The target is a DUF4488 domain-containing protein from Bacteroidaceae: MKTRSLFLWVVSLFLGVTNLLAQDVQEKIPSTLNGVWQMCFYRSSSPNVVGELKTGNSLKILSDDGRFINLVMMQTGAIIIGYGTYKQESENSYTEYVEKNLHLPQLNGGKNVMQFELEENGNLMLVKYYLKTDRNGNKIDSWCHEIWKRVEMPSAYPENIIR

The starting design is a 64-residue minibinder: SKKQLEELRDQKLDELKKLDDELKKIESSSDSDSDDSKKMMENIMHMMGLKRDFIQSLDEEISK

The binder lays two helices against the site. Helix 1 meets the target's hydrophobic Val72, Met74 and Ile79 and its polar Asn57 and Thr76. Helix 2 meets the target's Ile81, Leu102, His103 and Leu131, along with its charged Lys100, Asp134 and Arg135.

All structures and binding outcomes here are computed, with no experiment behind them. Each mutant carries edits to the best binder so far, called the template, and is compared with it.

Problem: What does Phe54Asp do to the binder's predicted affinity for the target?

Solution: It lowers it sharply. Phe54, in helix 2, rests against target Ile81, Leu102 and His103, whereas the mutant cannot be placed reliably. Burying a small, charged side chain in this largely hydrophobic patch is probably costly.

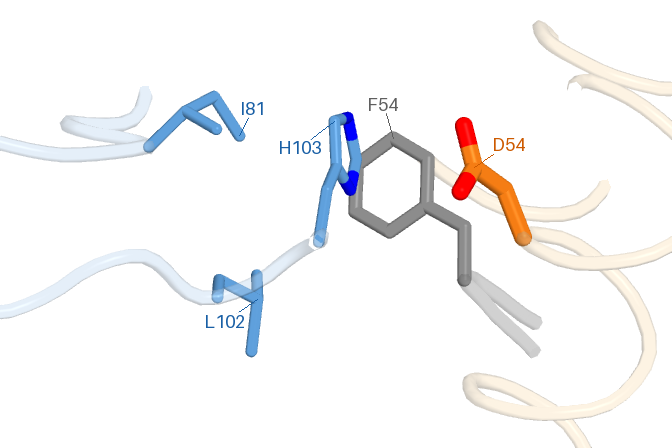
Phe54Asp beside target Ile81, Leu102 and His103, with the old side chain gray, the new one orange and target residues blue. Throughout, dashed lines are the polar contacts of just the one model drawn; the discussion ignores those that don't recur across predictions.

Problem: If the template acquires Asp31Glu and Glu61Val, which way does predicted binding move?

Solution: Far downward, most likely. Binder Asp31 is a loop residue with no lasting target contact, while binder Glu61, in helix 2, forms a salt bridge with target Lys100 and touches target Leu102. The mutant has no dependable pose. Losing the charge pair is the likelier cause, though the edits are not separated.

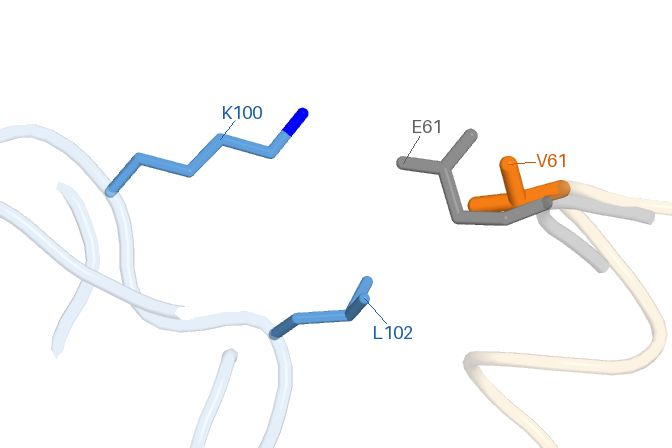
Glu61Val with target Lys100 and Leu102.

Problem: Is the Phe54Val version predicted to be a better binder than the template?

Solution: No, a poorer one. Valine keeps the position hydrophobic, but no convincing complex emerges. It is probably too short to cover target Ile81, Leu102 and His103 as the ring does.

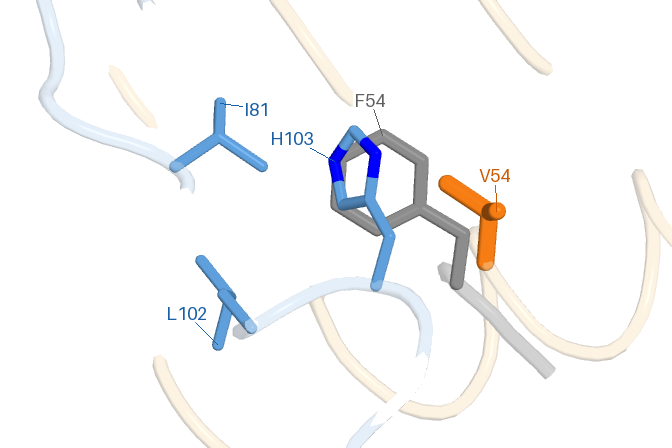
Phe54Val with target Ile81, Leu102 and His103.

Problem: Say we put Phe54Ile into the binder. Gain, loss, or no real change in modelled binding?

Solution: Loss. Of the ring's target partners, isoleucine keeps only His103. Binder Leu50 picks up target Cys144, but binder Ser57 lets go of target Leu102, and binder Glu61 loses its salt bridge. The broad ring seems to seat this end of helix 2 in a way smaller side chains cannot.

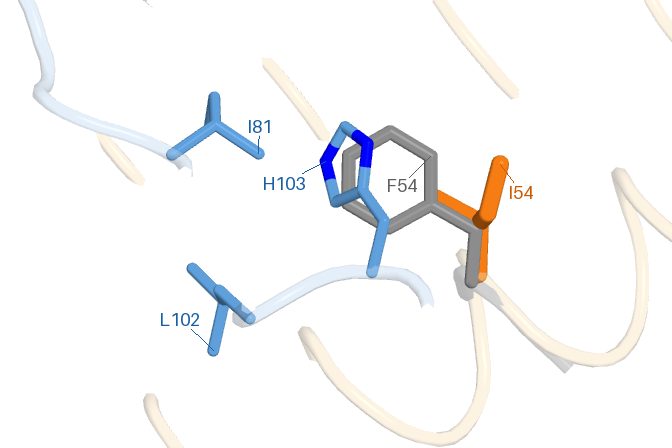
Phe54Ile with target Ile81, Leu102 and His103.

Problem: Weaker or stronger in prediction: the binder with Glu7Lys and Gln11Tyr?

Solution: Weaker. In the template's helix 1, Glu7 hydrogen-bonds to target Thr76 and Gln11 to target Asn57. The mutant's placement is uncertain. Either the charge reversal or the bulky ring could upset these polar contacts.

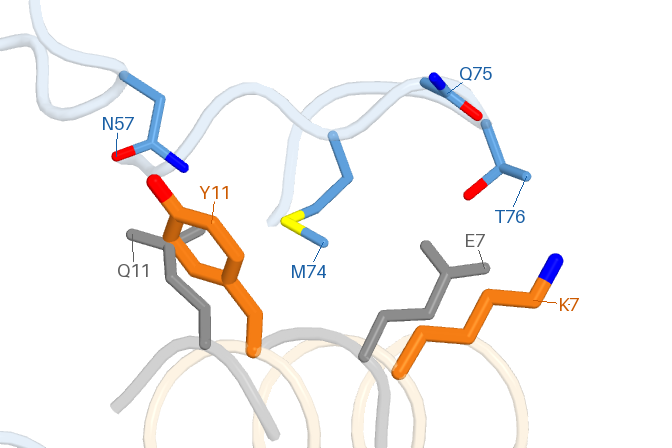
Glu7Lys and Gln11Tyr with target Asn57, Met74, Gln75 and Thr76.

Problem: The Glu22Leu, Asn43Thr mutant and the template are predicted to bind about equally. True or false?

Solution: False; the mutant is predicted to bind worse. Glu22 in helix 1 only grazes target Ser45, and Asn43 in helix 2 only grazes target Val11. Neither replacement holds a contact, and the binder shifts. Such faint contacts do not readily explain the loss.

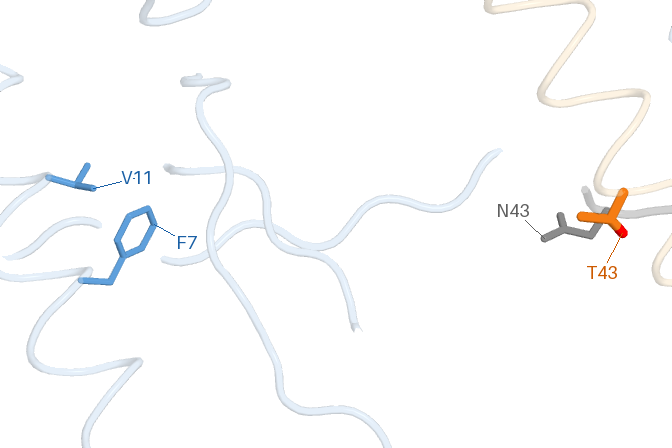
Asn43Thr with target Phe7 and Val11.

Problem: What does Gln4Pro do to computed affinity?

Solution: It raises it, and this mutant becomes the template. Gln4, near the start of helix 1, hydrogen-bonds to the backbone of target Thr76 and touches target Ile79. Proline gives up that bond and nestles against target Thr76, Gly77 and Ile79. The binder shifts: its Leu5 reaches target Ile79 and its Glu7 bonds to the backbone of target Gln75 and Thr76, although its Leu58 leaves target Leu102. Proline is well tolerated in a helix's first turn, and its compact ring plausibly lets the helix settle against this target loop.

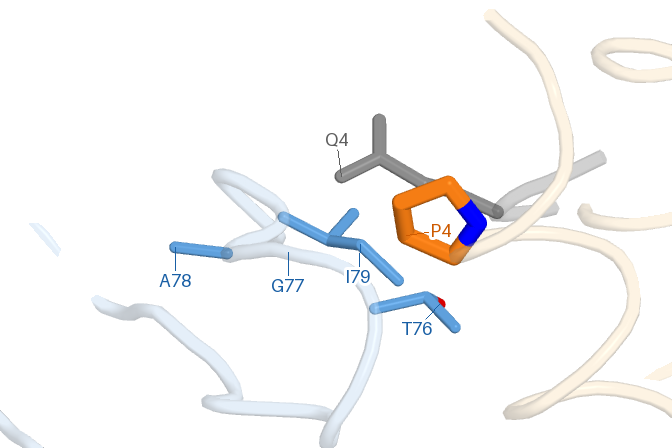
Gln4Pro with target Thr76, Gly77, Ala78 and Ile79.

Problem: Suppose the template acquires Leu8Val and Glu61Tyr. Where is binding expected to go?

Solution: Steeply downward. Binder Leu8 lies on target Val72, Met74 and Ile79, and binder Glu61 pairs with target Lys100. The mutant finds no reliable pose. Shortening one side chain and neutralizing the other may loosen both helices at once, in unknown shares.

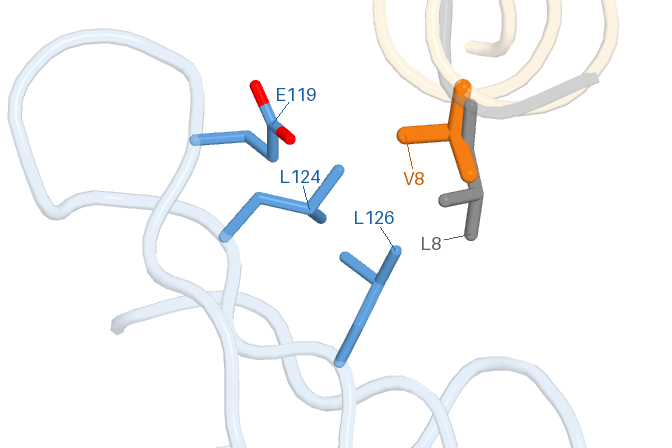
Leu8Val, with the template overlaid on the mutant's pose, near target Glu119, Leu124 and Leu126.

Problem: Does the version with Pro4Leu and Asp53Asn come out as a better binder in the prediction?

Solution: No, it comes out poorer. Leucine trades target Thr76 for Met74, the pose shifts, and binder Glu7 loses its bonds to the target backbone, though binder Leu58 regains target Leu102. In helix 2, Asn53 removes a like-charge encounter with target Asp134 but also drops Asp53's hydrogen bonds with target Arg135. Either edit could be responsible.

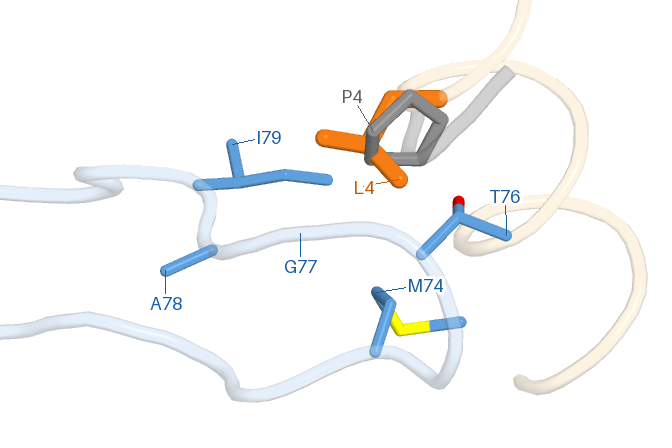
Pro4Leu with target Met74, Thr76, Gly77 and Ile79.

Problem: Say we introduce Lys3Tyr and Leu50Thr. Is the prediction a gain, a loss, or no real change in binding?

Solution: A loss. Binder position 3 merely brushes target Thr76 with either side chain. Leu50, in helix 2, leans on target Leu131, while the smaller, more polar threonine keeps no regular contact. That missing hydrophobic contact is the more plausible cause, although neither edit is tested alone.

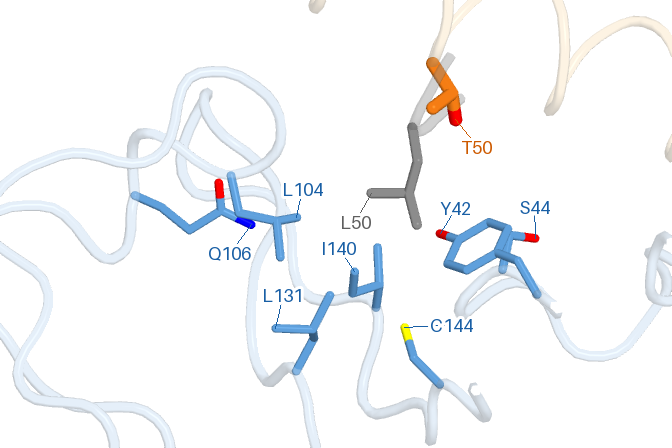
Leu50Thr with target residues including Leu104, Leu131, Ile140 and Cys144.

Problem: Is modelled binding weaker or stronger with Glu7Gln and Ser57Trp?

Solution: Much weaker. Binder Glu7 hydrogen-bonds to target Gln75 and Thr76, and Ser57, in helix 2, to target Arg135 and the backbone of target Leu102. The mutant sits in a different pose, with its Gln7 disengaged and its Trp57 against target His145 and Ile147. Tryptophan probably cannot fit where serine does, and the lost charge may also matter.

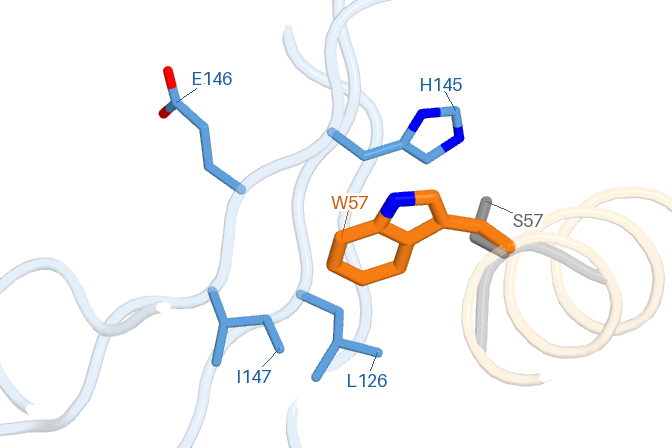
Ser57Trp, with the template overlaid on the mutant's pose, near target Leu126, His145, Glu146 and Ile147.

Problem: Pro4Trp with Met47Ser leaves predicted binding about where it is. True or false?

Solution: False; it falls a long way. Tryptophan keeps only target Ile79 among proline's partners. The binder shifts, its Leu5 leaves target Ile79, and its Glu7 loses the bonds to the target backbone. In helix 2, Ser47 also gives up methionine's contact with target Glu52. Bulk at binder position 4 may displace helix 1, but the two effects cannot be separated.

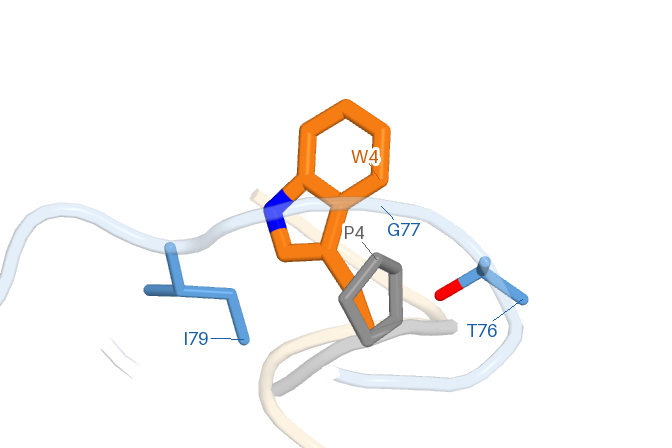
Pro4Trp with target Thr76, Gly77 and Ile79.

Problem: What does Gln11Glu do to expected affinity?

Solution: Nothing meaningful, so the template stays. Binder Gln11 now only skims target Asn57 and Met74, while glutamate hydrogen-bonds to the first and lies against the second. Closer contact does not by itself guarantee a better design.

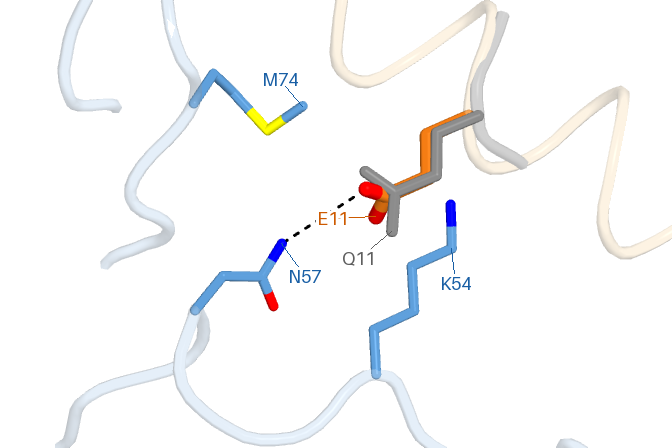
Gln11Glu with target Lys54, Asn57 and Met74.

Problem: If the template takes on Pro4Ala and His46Leu, which direction does computed binding move?

Solution: Probably nowhere, and neither edit is kept. Alanine still touches target Gly77 and Ile79, and its backbone hydrogen-bonds to target Thr76. In helix 2, Leu46 settles on target Ser44, Ile140 and Ser142, which histidine hardly reaches. Binder Gln11 also regains its bond to target Asn57. Unless the edits offset each other, another small residue can stand in for proline.

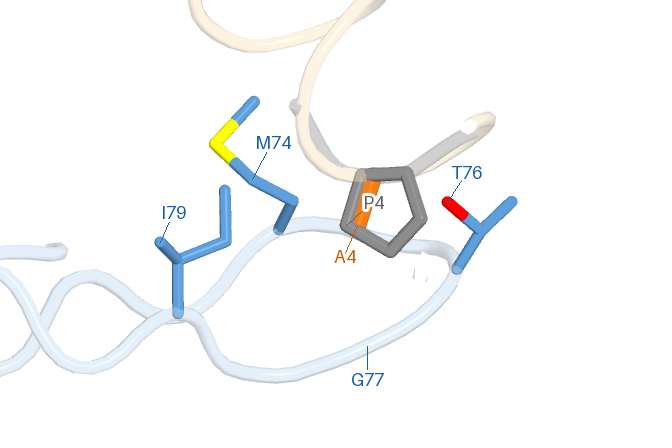
Pro4Ala with target Met74, Thr76, Gly77 and Ile79.

Problem: Is the Lys3Glu version expected to bind better than the template?

Solution: No, they are on par, and the template is unchanged. Glutamate, early in helix 1, makes fuller contact with target Thr76 than lysine does. Since reversing the charge matters so little, this position appears to be peripheral.

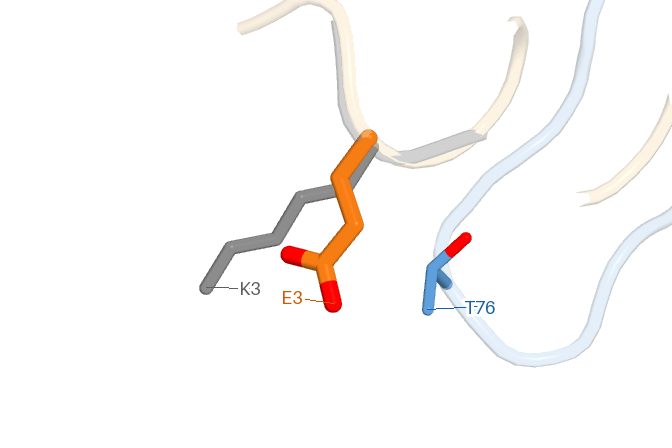
Lys3Glu with target Thr76.

Problem: Say we build in Gln11Glu and His46Val. Gain, loss, or no real change in predicted binding?

Solution: Gain, and both edits enter the template. Binder Glu11 hydrogen-bonds to target Asn57, while binder Val46, much like histidine, only lightly touches target Ile140 and Ser142. Because Gln11Glu alone makes no real difference, His46Val appears to be needed, acting either by itself or with the glutamate. A small nonpolar side chain may suit the neighborhood of target Ile140, but the contacts do not explain the gain.

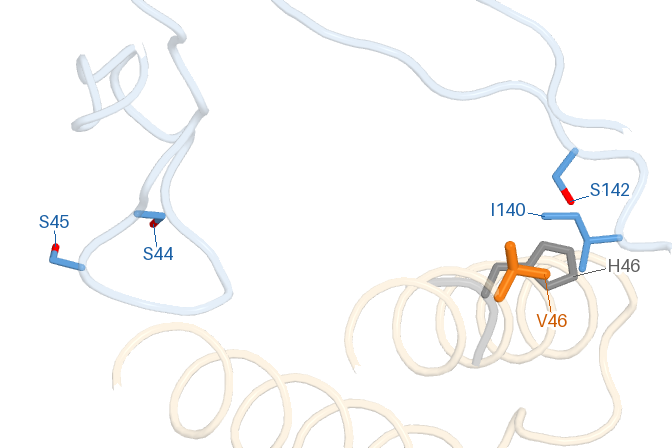
His46Val with target Ser44, Ser45, Ile140 and Ser142.

Problem: Weaker or stronger, as modelled: the binder with Leu50Trp and Ser57Trp?

Solution: Far weaker. Binder Leu50 fits against target Leu131 and Ile140, and binder Ser57 bonds to target Leu102 and Arg135. With two tryptophans, no trustworthy pose remains. Crowding along helix 2 is a reasonable inference. Both mutants carrying Ser57Trp fare very badly, although neither isolates it.

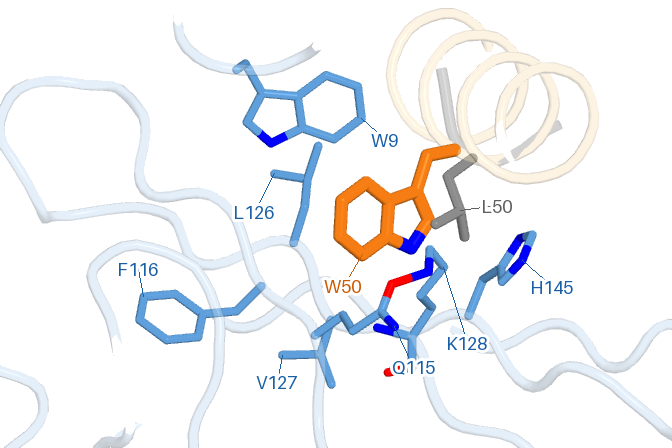
Leu50Trp, with the template overlaid on the mutant's pose, near target residues including Trp9, Phe116, Leu126 and His145.

Problem: The Met40Arg, Phe54Tyr mutant matches the template in predicted binding. True or false?

Solution: False; it is predicted to bind far worse. Met40, in helix 2, has no persistent target contact, while binder Phe54 covers target Ile81, Leu102 and His103. The mutant cannot be positioned with confidence. Tyrosine adds a hydroxyl and arginine a charge, and this pair alone cannot tell us which matters.

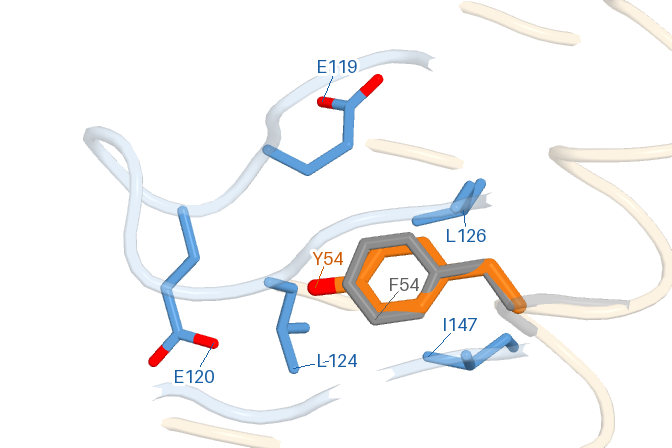
Phe54Tyr, with the template overlaid on the mutant's pose, near target Glu119, Glu120, Leu124, Leu126 and Ile147.

Problem: What does Met40Arg alone do to predicted affinity?

Solution: It lowers it greatly. Although the methionine holds no steady contact with the target, the mutant again lacks a credible pose, so interface contacts offer no explanation. Methionine may support the binder's own fold in a way charged arginine cannot. This edit suffices for a large loss, which leaves the effect of Phe54Tyr unknown.

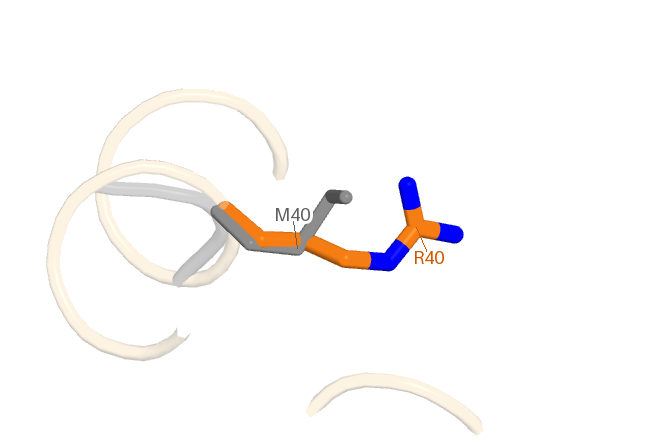
Met40Arg, with the template overlaid on the mutant's pose and no target residue near enough to draw.

The best design overall carries Gln4Pro, Gln11Glu and His46Val, has a confidently modelled interface, and is predicted to bind far better than the start: SKKPLEELRDEKLDELKKLDDELKKIESSSDSDSDDSKKMMENIMVMMGLKRDFIQSLDEEISK

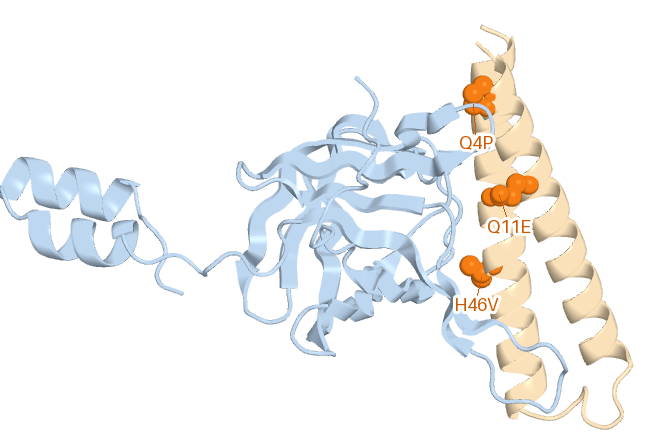
The whole final complex, with the target pale blue, the binder pale orange and the side chains that differ from the start as orange spheres.

On helix 1, the predictions favor a compact residue at position 4, against target Thr76, Gly77 and Ile79. Proline has the clearest support and alanine appears tolerated, while mutants carrying leucine or tryptophan there do worse. Binder Leu5 and Leu8 supply hydrophobic contact around target Ile79. Glutamate at binder position 7 hydrogen-bonds to target Gln75 and Thr76, and glutamate or glutamine at binder position 11 can reach target Asn57.

On helix 2, they favor phenylalanine at 54 over aspartate, valine or isoleucine, and leucine at 50 against target Leu131 and Ile140. Around these, the favored binder has a small hydrogen-bonding serine at 57, aspartate at 53 bonding with target Arg135, and glutamates at 60 and 61 paired with target Arg135 and Lys100. Valine at binder position 46 is favored in the company of binder Glu11.

The predictions argue against arginine at binder position 40, even though it lies outside the contact surface. Less firmly, because the evidence comes from paired edits, they also argue against putting bulky rings at binder positions 4, 50 or 57, shrinking the leucines at 8 or 50, and giving up the acidic side chains at 7 or 61.